Researcher: Let's start with the sequences. The target is a bacterial cupin, possibly one domain of a longer protein.
Target: MSREAGPFHLDSTYFRLRPDASAQPLPVGESFWQELSSGALGDFHNEYLVTTHSFSENWPMWEMHPNGDEIVVLLSGSVDFILEKKTGNRVMPLRDCGGWVLVPSGMWHTAKVNAPSTMLFITAGEGTQHRQVDL
The binder is a nanobody, a single antibody domain that reaches its target mainly through three loops, CDR1, CDR2 and CDR3.
Starting binder: QVQLQESGGGLVQSGGSLRLSCAASRNSFILNIMGWYRQAPGNQRELVASITDDRSTNYVDSVKGRFTISRDIAENTVYLQMNSLNPEDTAVYYCKGEKYVLKVTLEYWGKGTQVTVSS

Backbone model:
């Protein structure tokens, strides 16, 4: 199939970024997350997934990506992005469109959501783990 | 897609016990949270008990000391031991499972099992 150049929209199309530097559009249908979870879309080994998500509440979990980094970009809204550190968590306020954060491989992270917010993620998501946020 | 199947409901006299079970079918991943909800006629569905994949538990106050939630993590199975049942425990009991996929939470619900406690 020839690769369509777009236009695309972040609400309906994600991208996988392959190790050979190619990018593949991924249509986001009703079953996308079930297919991703089940492995039907493959294991994304050494690949990045480009996604968007909107949040109106604090994240309920810490998340960690053991097999690569994550880039997080604020598109709209206001969040406090938080990295877990033994010496005290690092709180990084994101307030402006285009503010962004690098999450190194192995680093637990979460977000406090101050206003309805939309964020773009570039995630090496293979092997991602979750842990509950203590209240 | 993951499907949840409840069992163990039925009719029991006040003061009796029941054990509910719920198993996830056809999955290759461990559910992050499993739990039990109940709905009596005319009421909203309410949490009864939940348990995480590290076995942390949460109970609604009205069942503390009487109900015990447990799970078999590898089999994605959750249990609810219900002791000292009273008529106010009568409801349809629903199994719920949650799976975190990156920033998204997938929710799975069973079809429910009727528990009826007679006086």
């Amino acid at each position: 199939m020839s690769r369509e150049a777009g236009p695309f929209h972040l609400d309906s199309t994600y991208f996988r970024l392959r190790p050979d530097a190619s990018a593949q559009p991924l249509p986001v249908g009703e079953s996308f997350w079930q297919e991703l979870s089940s492995g039907a879309l493959g294991d994304f080994h050494n690949e990045y997934l480009v996604t968007t998500h909107s949040f109106s509440e604090n994240w309920p979990m810490w998340e960690m990506h053991p097999n690569g980094d994550e880039i997080v970009v604020l598109l709209s809204g206001s969040v406090d992005f938080i990295l877990e550190k033994k010496t005290g968590n690092r709180v990084m306020p994101l307030r402006d469109c285009g503010g962004w954060v690098l999450v190194p491989s192995g680093m637990w992270h979460t977000a406090k959501v101050n206003a309805p917010s939309t964020m773009l993620f570039i995630t090496a998501g293979e092997g991602t783990q979750h842990r509950q946020v203590d209240l | 897609q993951v499907q949840l199947q409840e069992s163990g409901g039925g009719l029991v006299q006040s003061g009796g016990s029941l054990r509910l079970s719920c198993a996830a079918s056809r999955n290759s991943f461990i559910l992050n949270i499993m739990g039990w909800y109940r709905q009596a006629p005319g009421n909203q569905r309410e949490l009864v008990a939940s348990i995480t994949d590290d076995r942390s538990t949460n109970y609604v106050d009205s069942v503390k000391g009487r109900f015990t939630i447990s799970r078999d993590i590898a089999e994605n199975t959750v249990y609810l031991q219900m002791n000292s049942l009273n008529p106010e425990d009568t409801a349809v009991y629903y199994c719920k499972g949650e799976k975190y996929v990156l920033k998204v939470t997938l929710e799975y619900w069973g079809k429910g099992t009727q528990v009826t406690v007679s006086s």
Where do the two meet?

Modeller: Mostly through CDR3. In the starting model, the binder's Val101, Leu102, Val104 and Leu106 sit against the target's Trp33, with Leu36, Ser37 and Gln34 close by. The binder's Lys103 reaches an aromatic patch, the target's His53, Phe55, Trp59 and Phe121, and pairs with two target acids, Glu63 and Glu70. The binder's Tyr100 packs on the target's Met61 and His130 and hydrogen-bonds to Gln132, which CDR1 and CDR2 also touch. Residue numbers simply count along each chain. Structures and outcomes alike are computed, and no experiment has checked any of them.

Researcher: The first trial takes two CDR3 positions near the target's Trp33: Val104Phe + Leu106Gln. Does the pair confer improved recognition of the target?

Modeller: No; predicted recognition is essentially unaffected, so the starting binder remains the working design. Phe104 still packs on the target's Trp33, as Val104 does. Gln106 keeps contact with the target's Gln34 but gives up Trp33. One greasy side chain replaces another at 104, which may be why little changes there, though the pair can't be separated.

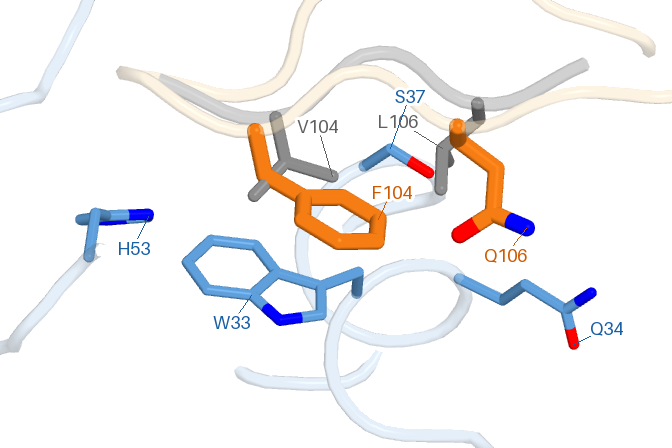
Close-up of Val104Phe + Leu106Gln, with old side chains gray, new ones orange, and the target's Trp33, Gln34, Ser37 and His53 blue. The close-ups each come from a single predicted structure, whose polar contacts are dashed; the text counts only contacts that most of the models share.

Researcher: Next is Asp54Glu + Lys103His, one swap in CDR2 and one in CDR3. True or false: the pair makes the binder a weaker binder of the target?

Modeller: False; it is predicted to become a stronger binder, and both swaps join the working design. Residue 54 has no steady target contact before or after. His103 loses Lys103's salt bridges to the target's Glu63 and Glu70, but stays on the aromatic patch, hydrogen-bonds to Thr51 and adds a backbone hydrogen bond to Glu63. Nearby, the binder's Tyr100 gains Pro60, and Leu102 gains Thr123 and Gly125. The contacts don't settle why giving up those salt bridges pays, or which swap matters more.

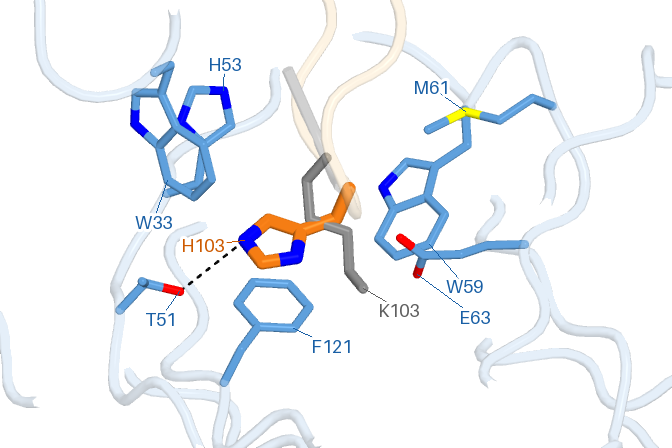
Close-up of Lys103His, with the target's Trp33, Thr51, His53, Trp59, Met61, Glu63 and Phe121.

Researcher: Now a single swap in CDR3, Tyr100Gln. Is this variant an improvement over the working design for binding the target?

Modeller: No, the prediction is a step backward, and Tyr100 stays. In the working design Tyr100 packs on the target's Pro60, Met61, His130 and Gln132, and hydrogen-bonds to Gln132. Gln100 keeps only Met61 and His130, while the binder's Asn32 picks up Met61. Glutamine is polar but has no aromatic ring, so it probably can't cover the same surface.

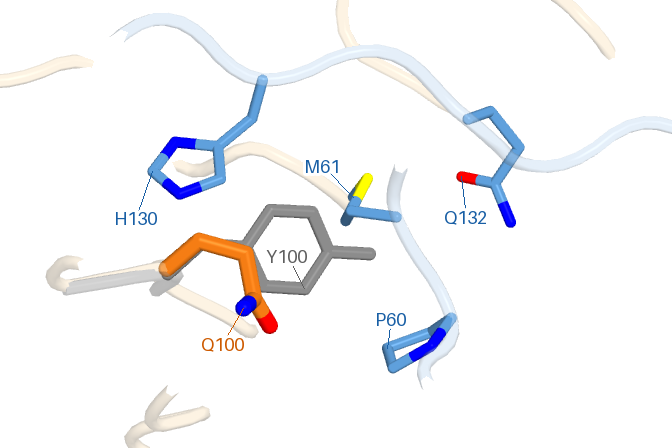
Close-up of Tyr100Gln, with the target's Pro60, Met61, His130 and Gln132.

Researcher: The same position again, this time with a greasy side chain: Tyr100Leu. Should it be considered a downgrade from the working design?

Modeller: Yes, a downgrade by the model's reckoning, so tyrosine is kept. Leu100 also holds on to Met61 and His130 but loses Pro60 and Gln132. The binder's Asn32 and Ile33 gain contact with Met61, and Thr52 gains a hydrogen bond to Gln132, yet the design still ranks lower. Leucine has neither tyrosine's ring nor its hydroxyl, which likely explains the loss.

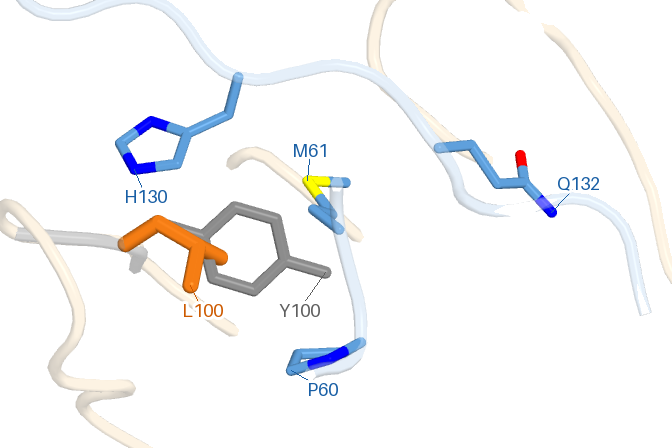
Close-up of Tyr100Leu, with the target's Pro60, Met61, His130 and Gln132.

Researcher: Then one swap in each loop: Phe29Pro + Ser56Arg + His103Arg. Does the trio confer improved recognition of the target?

Modeller: Yes, recognition is predicted to improve, and all three swaps are carried forward. Residue 29 only grazes the target's Ser37 before and after. Ser56 has no steady contact, whereas Arg56 forms a salt bridge with the target's Asp134 and a side-chain hydrogen bond to the backbone of Val133. Arg103 restores salt bridges to Glu63 and Glu70, keeps the backbone hydrogen bond to Glu63 and adds one from its side chain to Thr123. It gives up Thr51 and His53, and the binder's Leu102 loses Gly125. Positive charge meeting target acids is a plausible reason, but the trio doesn't show each swap's share.

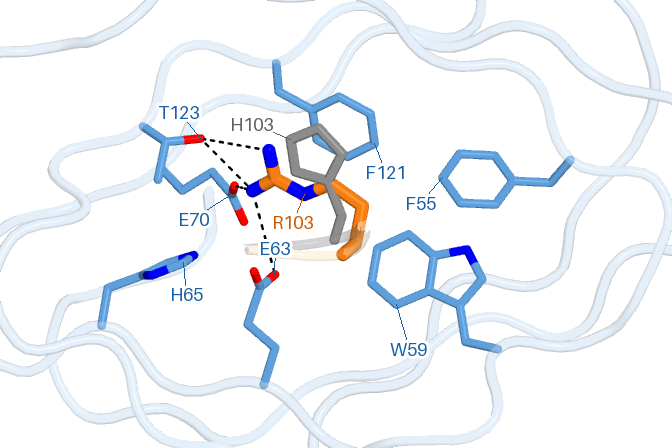
Close-up of His103Arg, with the target's Phe55, Trp59, Glu63, His65, Glu70, Phe121 and Thr123.

Researcher: Three CDR3 swaps follow: Tyr100His + Arg103Lys + Val104Leu. True or false: they make the binder a weaker binder of the target?

Modeller: True, and by a large predicted margin; the working design stands. His100 loses Pro60 and both kinds of contact with Gln132. Lys103 keeps the salt bridges to Glu63 and Glu70 and gains a hydrogen bond to the target's His109, but loses the hydrogen bonds to Thr123 and Glu63. Leu104 keeps Trp33 and drops His53. The smaller ring at 100 may be part of the trouble, though no single swap can be blamed from this trial.

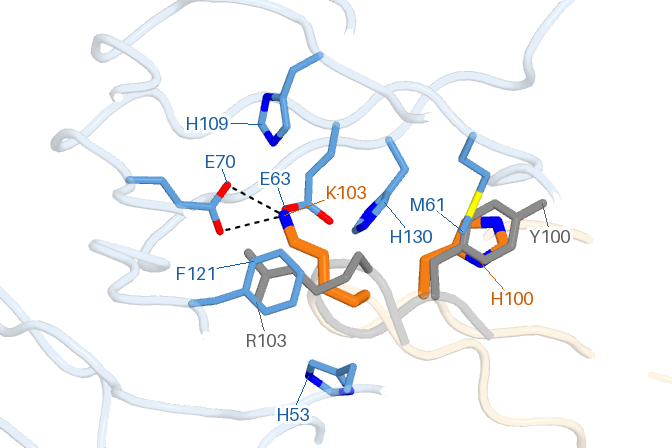
Close-up of Tyr100His + Arg103Lys, with the target's His53, Met61, Glu63, Glu70, His109, Phe121 and His130.

Researcher: Asp53Arg + Tyr100Lys puts a positive charge in CDR2 and another in CDR3. Is this variant an improvement over the working design?

Modeller: No, it's a big step backward in the predictions, and neither swap is kept. In the working design, Asp53 and Tyr100 each hydrogen-bond to the target's Gln132. The model can't place either replacement with confidence, so their new contacts can't be read. Losing two well-placed partners of Gln132 is a reasonable suspicion, no more.

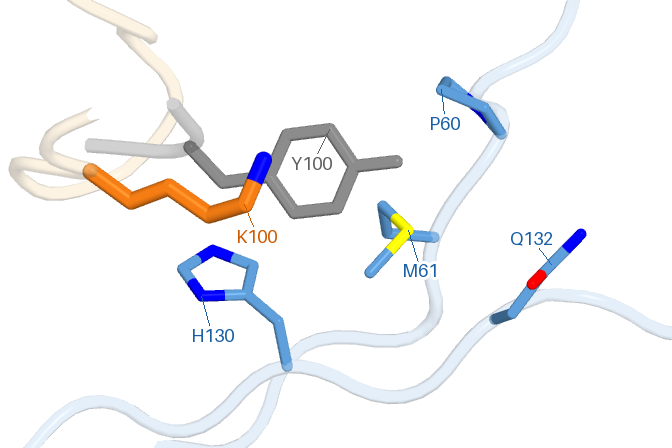
Close-up of Tyr100Lys, with the target's Pro60, Met61, His130 and Gln132.

Researcher: Back to the aromatic patch with a single swap, Arg103Trp. Should it be considered a downgrade?

Modeller: Yes, it is a predicted downgrade, so Arg103 remains. Trp103 packs broadly, on the target's Trp33, His53, Phe55, Trp59, Phe121 and Thr123. What disappears is arginine's pairing with Glu63 and Glu70, along with its hydrogen bonds to Glu63 and Thr123. The likely reason is that a neutral ring, however large, can't answer two acids.

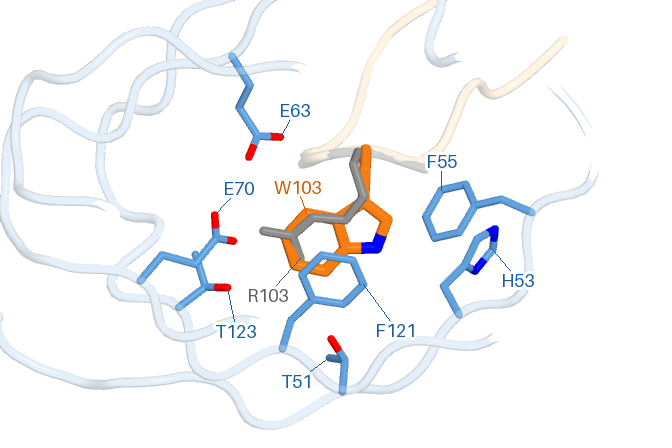
Close-up of Arg103Trp, with the target's Thr51, His53, Phe55, Glu63, Glu70, Phe121 and Thr123.

Researcher: Another CDR3 trio: Lys99Met + Tyr100Thr + Tyr108Leu. Does it confer improved recognition?

Modeller: No, recognition is predicted to worsen greatly, and the working design is unchanged. Residues 99 and 108 only graze the target's Ser37 and Gln34, with either side chain. The visible change is at 100, where Thr100 keeps His130 alone. The binder's Val2 gains a backbone hydrogen bond to Gln34. Threonine is probably too small to replace tyrosine's contacts, although the other two swaps may contribute.

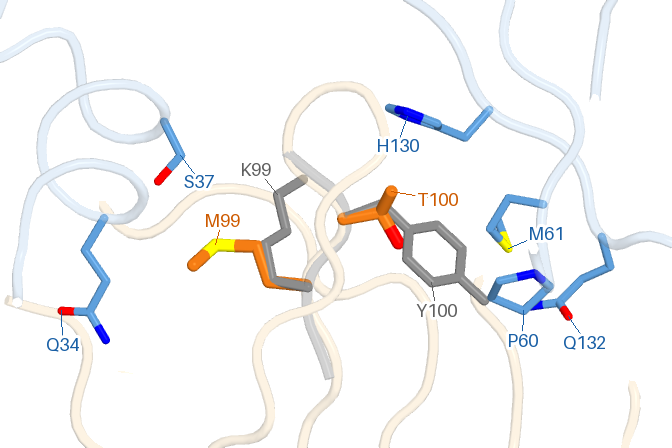
Close-up of Lys99Met + Tyr100Thr, with the target's Gln34, Ser37, Pro60, Met61, His130 and Gln132.

Researcher: Tyr100Phe + Leu102Ser keeps a ring at 100 and puts a small polar residue at 102. True or false: it makes a weaker binder?

Modeller: True, much weaker by prediction, and both original residues stay. Phe100 packs on the same four target residues as Tyr100 but loses the hydrogen bond to Gln132. Ser102 keeps the backbone hydrogen bond to His130 and gains one to Glu63, but leaves Trp33 and Thr128. The binder's Arg103 also stops packing on Glu63. Serine probably offers too little greasy surface for Trp33, yet the two swaps remain entangled.

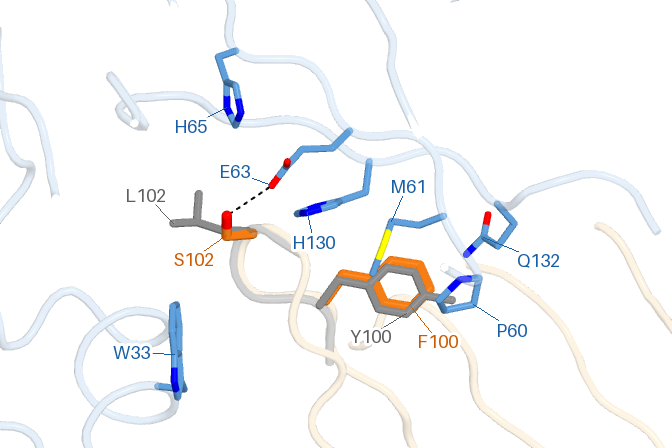
Close-up of Tyr100Phe + Leu102Ser, with the target's Trp33, Pro60, Met61, Glu63, His65, His130 and Gln132.

Researcher: A small change in CDR1, Ile33Val. Is this variant an improvement over the working design?

Modeller: Yes, a predicted improvement, and Val33 enters the working design. Both side chains only brush the target's Gln132, and no other contact changes. Valine is slightly smaller and may sit more easily among its neighbours, but the contacts themselves don't explain the gain.

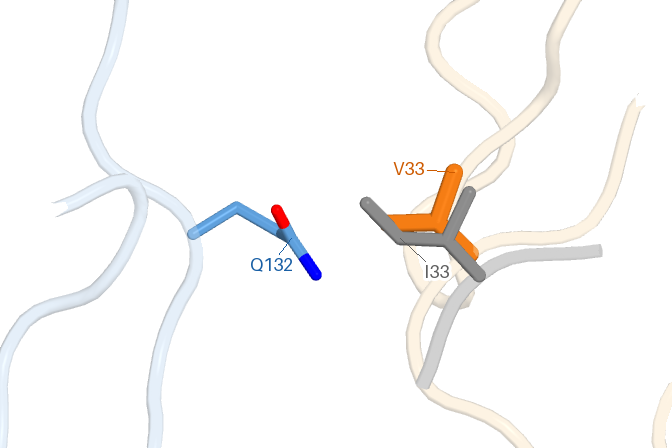
Close-up of Ile33Val, with the target's Gln132.

Researcher: Tyr100Arg + Leu106Gln comes next, both in CDR3. Should the pair be considered a downgrade?

Modeller: Yes, a severe one in the model's view, so nothing is carried forward. Arg100 keeps Pro60, Met61 and His130 but loses Gln132 altogether. Gln106 stays on Trp33 and lets go of Gln34. The binder's Asn32 gains Met61, while Arg103 loses its packing on Glu63. Leu106Gln made little difference when paired with Val104Phe, so suspicion leans toward Arg100, where a charge replaces an aromatic ring, but that is not isolated.

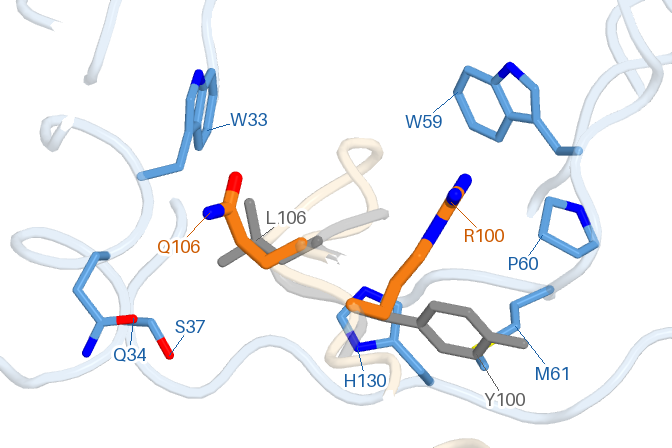
Close-up of Tyr100Arg + Leu106Gln, with the target's Trp33, Gln34, Ser37, Trp59, Pro60, Met61 and His130.

Researcher: Tyr100Phe returns with a different partner, Leu102Tyr. Does this pair confer improved recognition?

Modeller: No, recognition is predicted to worsen, and Tyr100 and Leu102 are retained. Tyr102 gains packing on the target's Leu36, Leu49, Thr123 and Gly125, and keeps Trp33 and the backbone hydrogen bond to His130, losing only Thr128. Phe100 again packs like tyrosine without the hydrogen bond to Gln132. The binder's Asp53 and Glu54 lose their hydrogen bonds to that residue too. The lost polar contacts may outweigh the added packing.

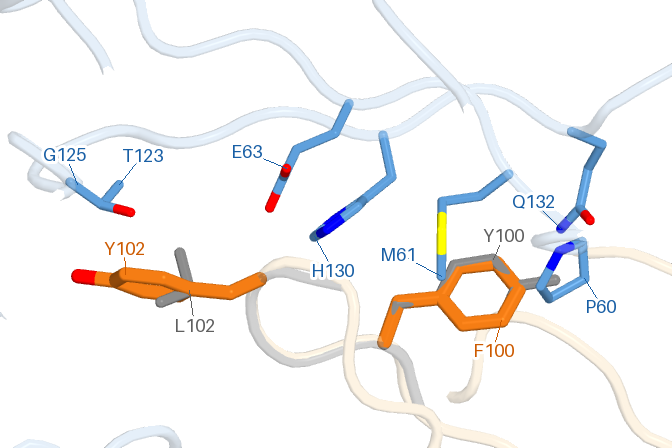
Close-up of Tyr100Phe + Leu102Tyr, with the target's Pro60, Met61, Glu63, Thr123, Gly125, His130 and Gln132.

Researcher: In CDR2, Asp53Tyr is tried alone. True or false: it makes the binder a weaker binder of the target?

Modeller: True, it is predicted to become weaker, and Asp53 stays. Asp53 hydrogen-bonds to the target's Gln132; Tyr53 finds no steady contact. The binder's Asn32 and Glu54 lose their hold on Gln132 as well. A bulky ring seems a poor substitute for a small, charged side chain here.

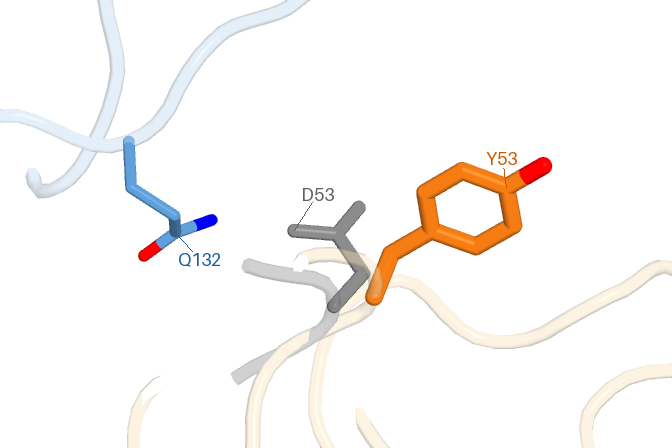
Close-up of Asp53Tyr, with the target's Gln132.

Researcher: Tyr100Gly + Arg103Gln trims two CDR3 anchors at once. Is it an improvement over the working design?

Modeller: No, the model sees a step backward, and both swaps are dropped. Gly100 merely grazes Met61 and His130. Gln103 keeps Phe55, Trp59, Phe121 and the backbone hydrogen bond to Glu63, and gains Thr51, but loses both salt bridges and Thr123. The binder's Asn32 and Leu102 pick up some packing, while Asn32, Asp53 and Glu54 lose hydrogen bonds to Gln132. Glycine has no side chain and glutamine no charge, so either could plausibly cost binding.

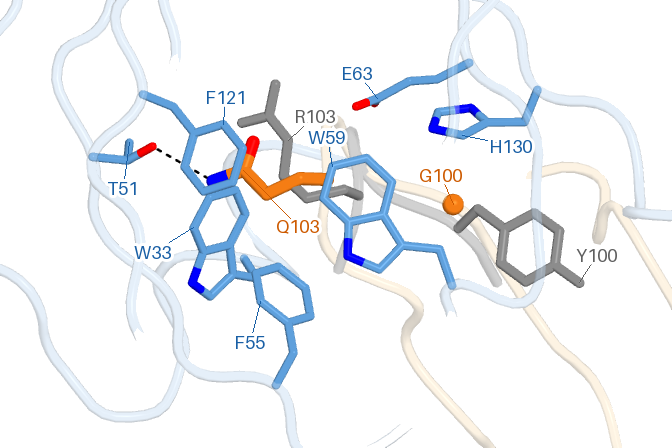
Close-up of Tyr100Gly + Arg103Gln, with the target's Trp33, Thr51, Phe55, Trp59, Glu63, Phe121 and His130.

Researcher: Position 33 again, with a larger side chain: Val33Phe. Should it be considered a downgrade?

Modeller: Yes, a predicted downgrade, so Val33 is kept. Phe33 touches Gln132 as lightly as valine does. The difference lies in its neighbours: the binder's Asp53 and Glu54 lose their contacts with Gln132, though Arg56 gains packing there. Phenylalanine's bulk may disturb CDR2.

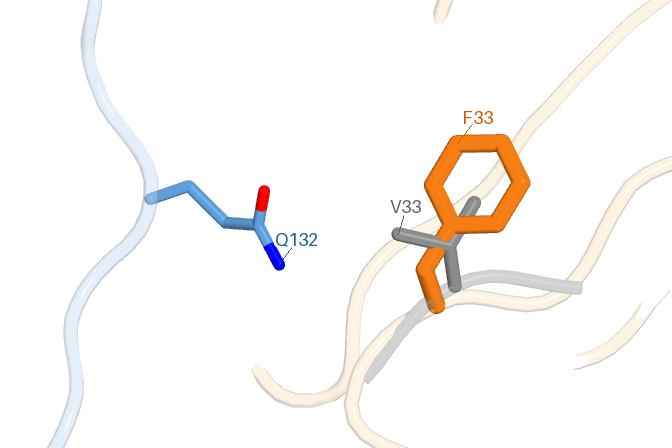
Close-up of Val33Phe, with the target's Gln132.

Researcher: Then Asp53His + Glu54Tyr + Lys99Thr, two swaps in CDR2 and one in CDR3. Does the trio confer improved recognition?

Modeller: No, recognition is predicted to worsen by a wide margin, and the working design holds. His53 has no steady contact, and Tyr54 only skims the target's His130 and Arg131, so both acids' hydrogen bonds to Gln132 are gone. Thr99 loses Lys99's faint touch on Ser37. The binder's Asn32 loses its backbone hydrogen bond to Gln132, and Leu102 its packing on Trp33. Losing two acidic side chains beside Gln132 is a likely cause, but the three swaps aren't separated.

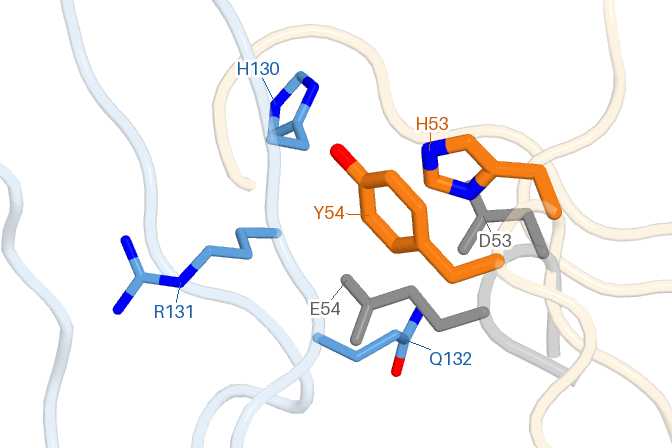
Close-up of Asp53His + Glu54Tyr, with the target's His130, Arg131 and Gln132.

Researcher: Which design is the overall best, then?

Modeller: The working design as it now stands: the starting binder plus Phe29Pro + Ile33Val + Asp54Glu + Ser56Arg + Lys103Arg. It is predicted to bind far better than the start.
Final binder: QVQLQESGGGLVQSGGSLRLSCAASRNSPILNVMGWYRQAPGNQRELVASITDERRTNYVDSVKGRFTISRDIAENTVYLQMNSLNPEDTAVYYCKGEKYVLRVTLEYWGKGTQVTVSS

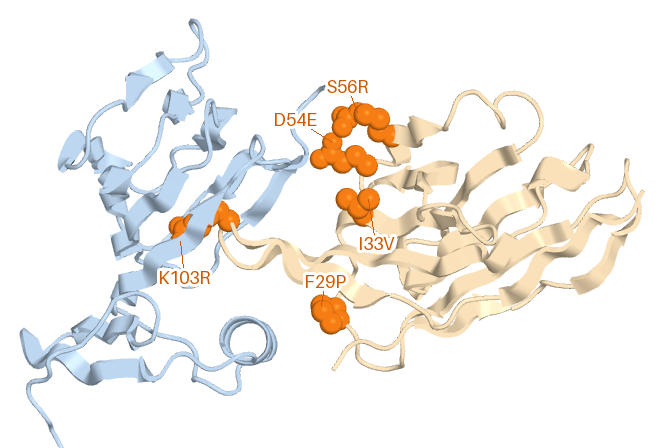
The whole final complex, with the target pale blue, the binder pale orange, and side chains that differ from the start shown as orange spheres.

Researcher: What does this target want from a binder?

Modeller: The predictions favor tyrosine at 100, which combines a ring for Pro60, Met61 and His130 with a hydrogen bond to Gln132. Every replacement tried there ranks lower, though only glutamine and leucine were tested alone.

At 103, they favor arginine, which sits on the aromatic patch and pairs with Glu63 and Glu70. Tryptophan alone ranks lower. Charge isn't the whole story, since lysine makes the same salt bridges yet sits in lower-ranked designs, always alongside other differences.

Around Gln132, keep aspartate at 53 and probably glutamate at 54, and avoid bulky rings at 53. A small valine at 33 is preferred to isoleucine or phenylalanine. Arginine at 56 looks useful against Asp134, although it arrived with other swaps.

Against Trp33, keep greasy side chains at 101, 102 and 104. Leucine at 102 is the safest choice, with the caveat that its replacements were always tested with changes at 100. Position 106 seems more tolerant. Above all, extra packing shouldn't be bought by giving up the polar contacts with Gln132, Glu63 and Glu70.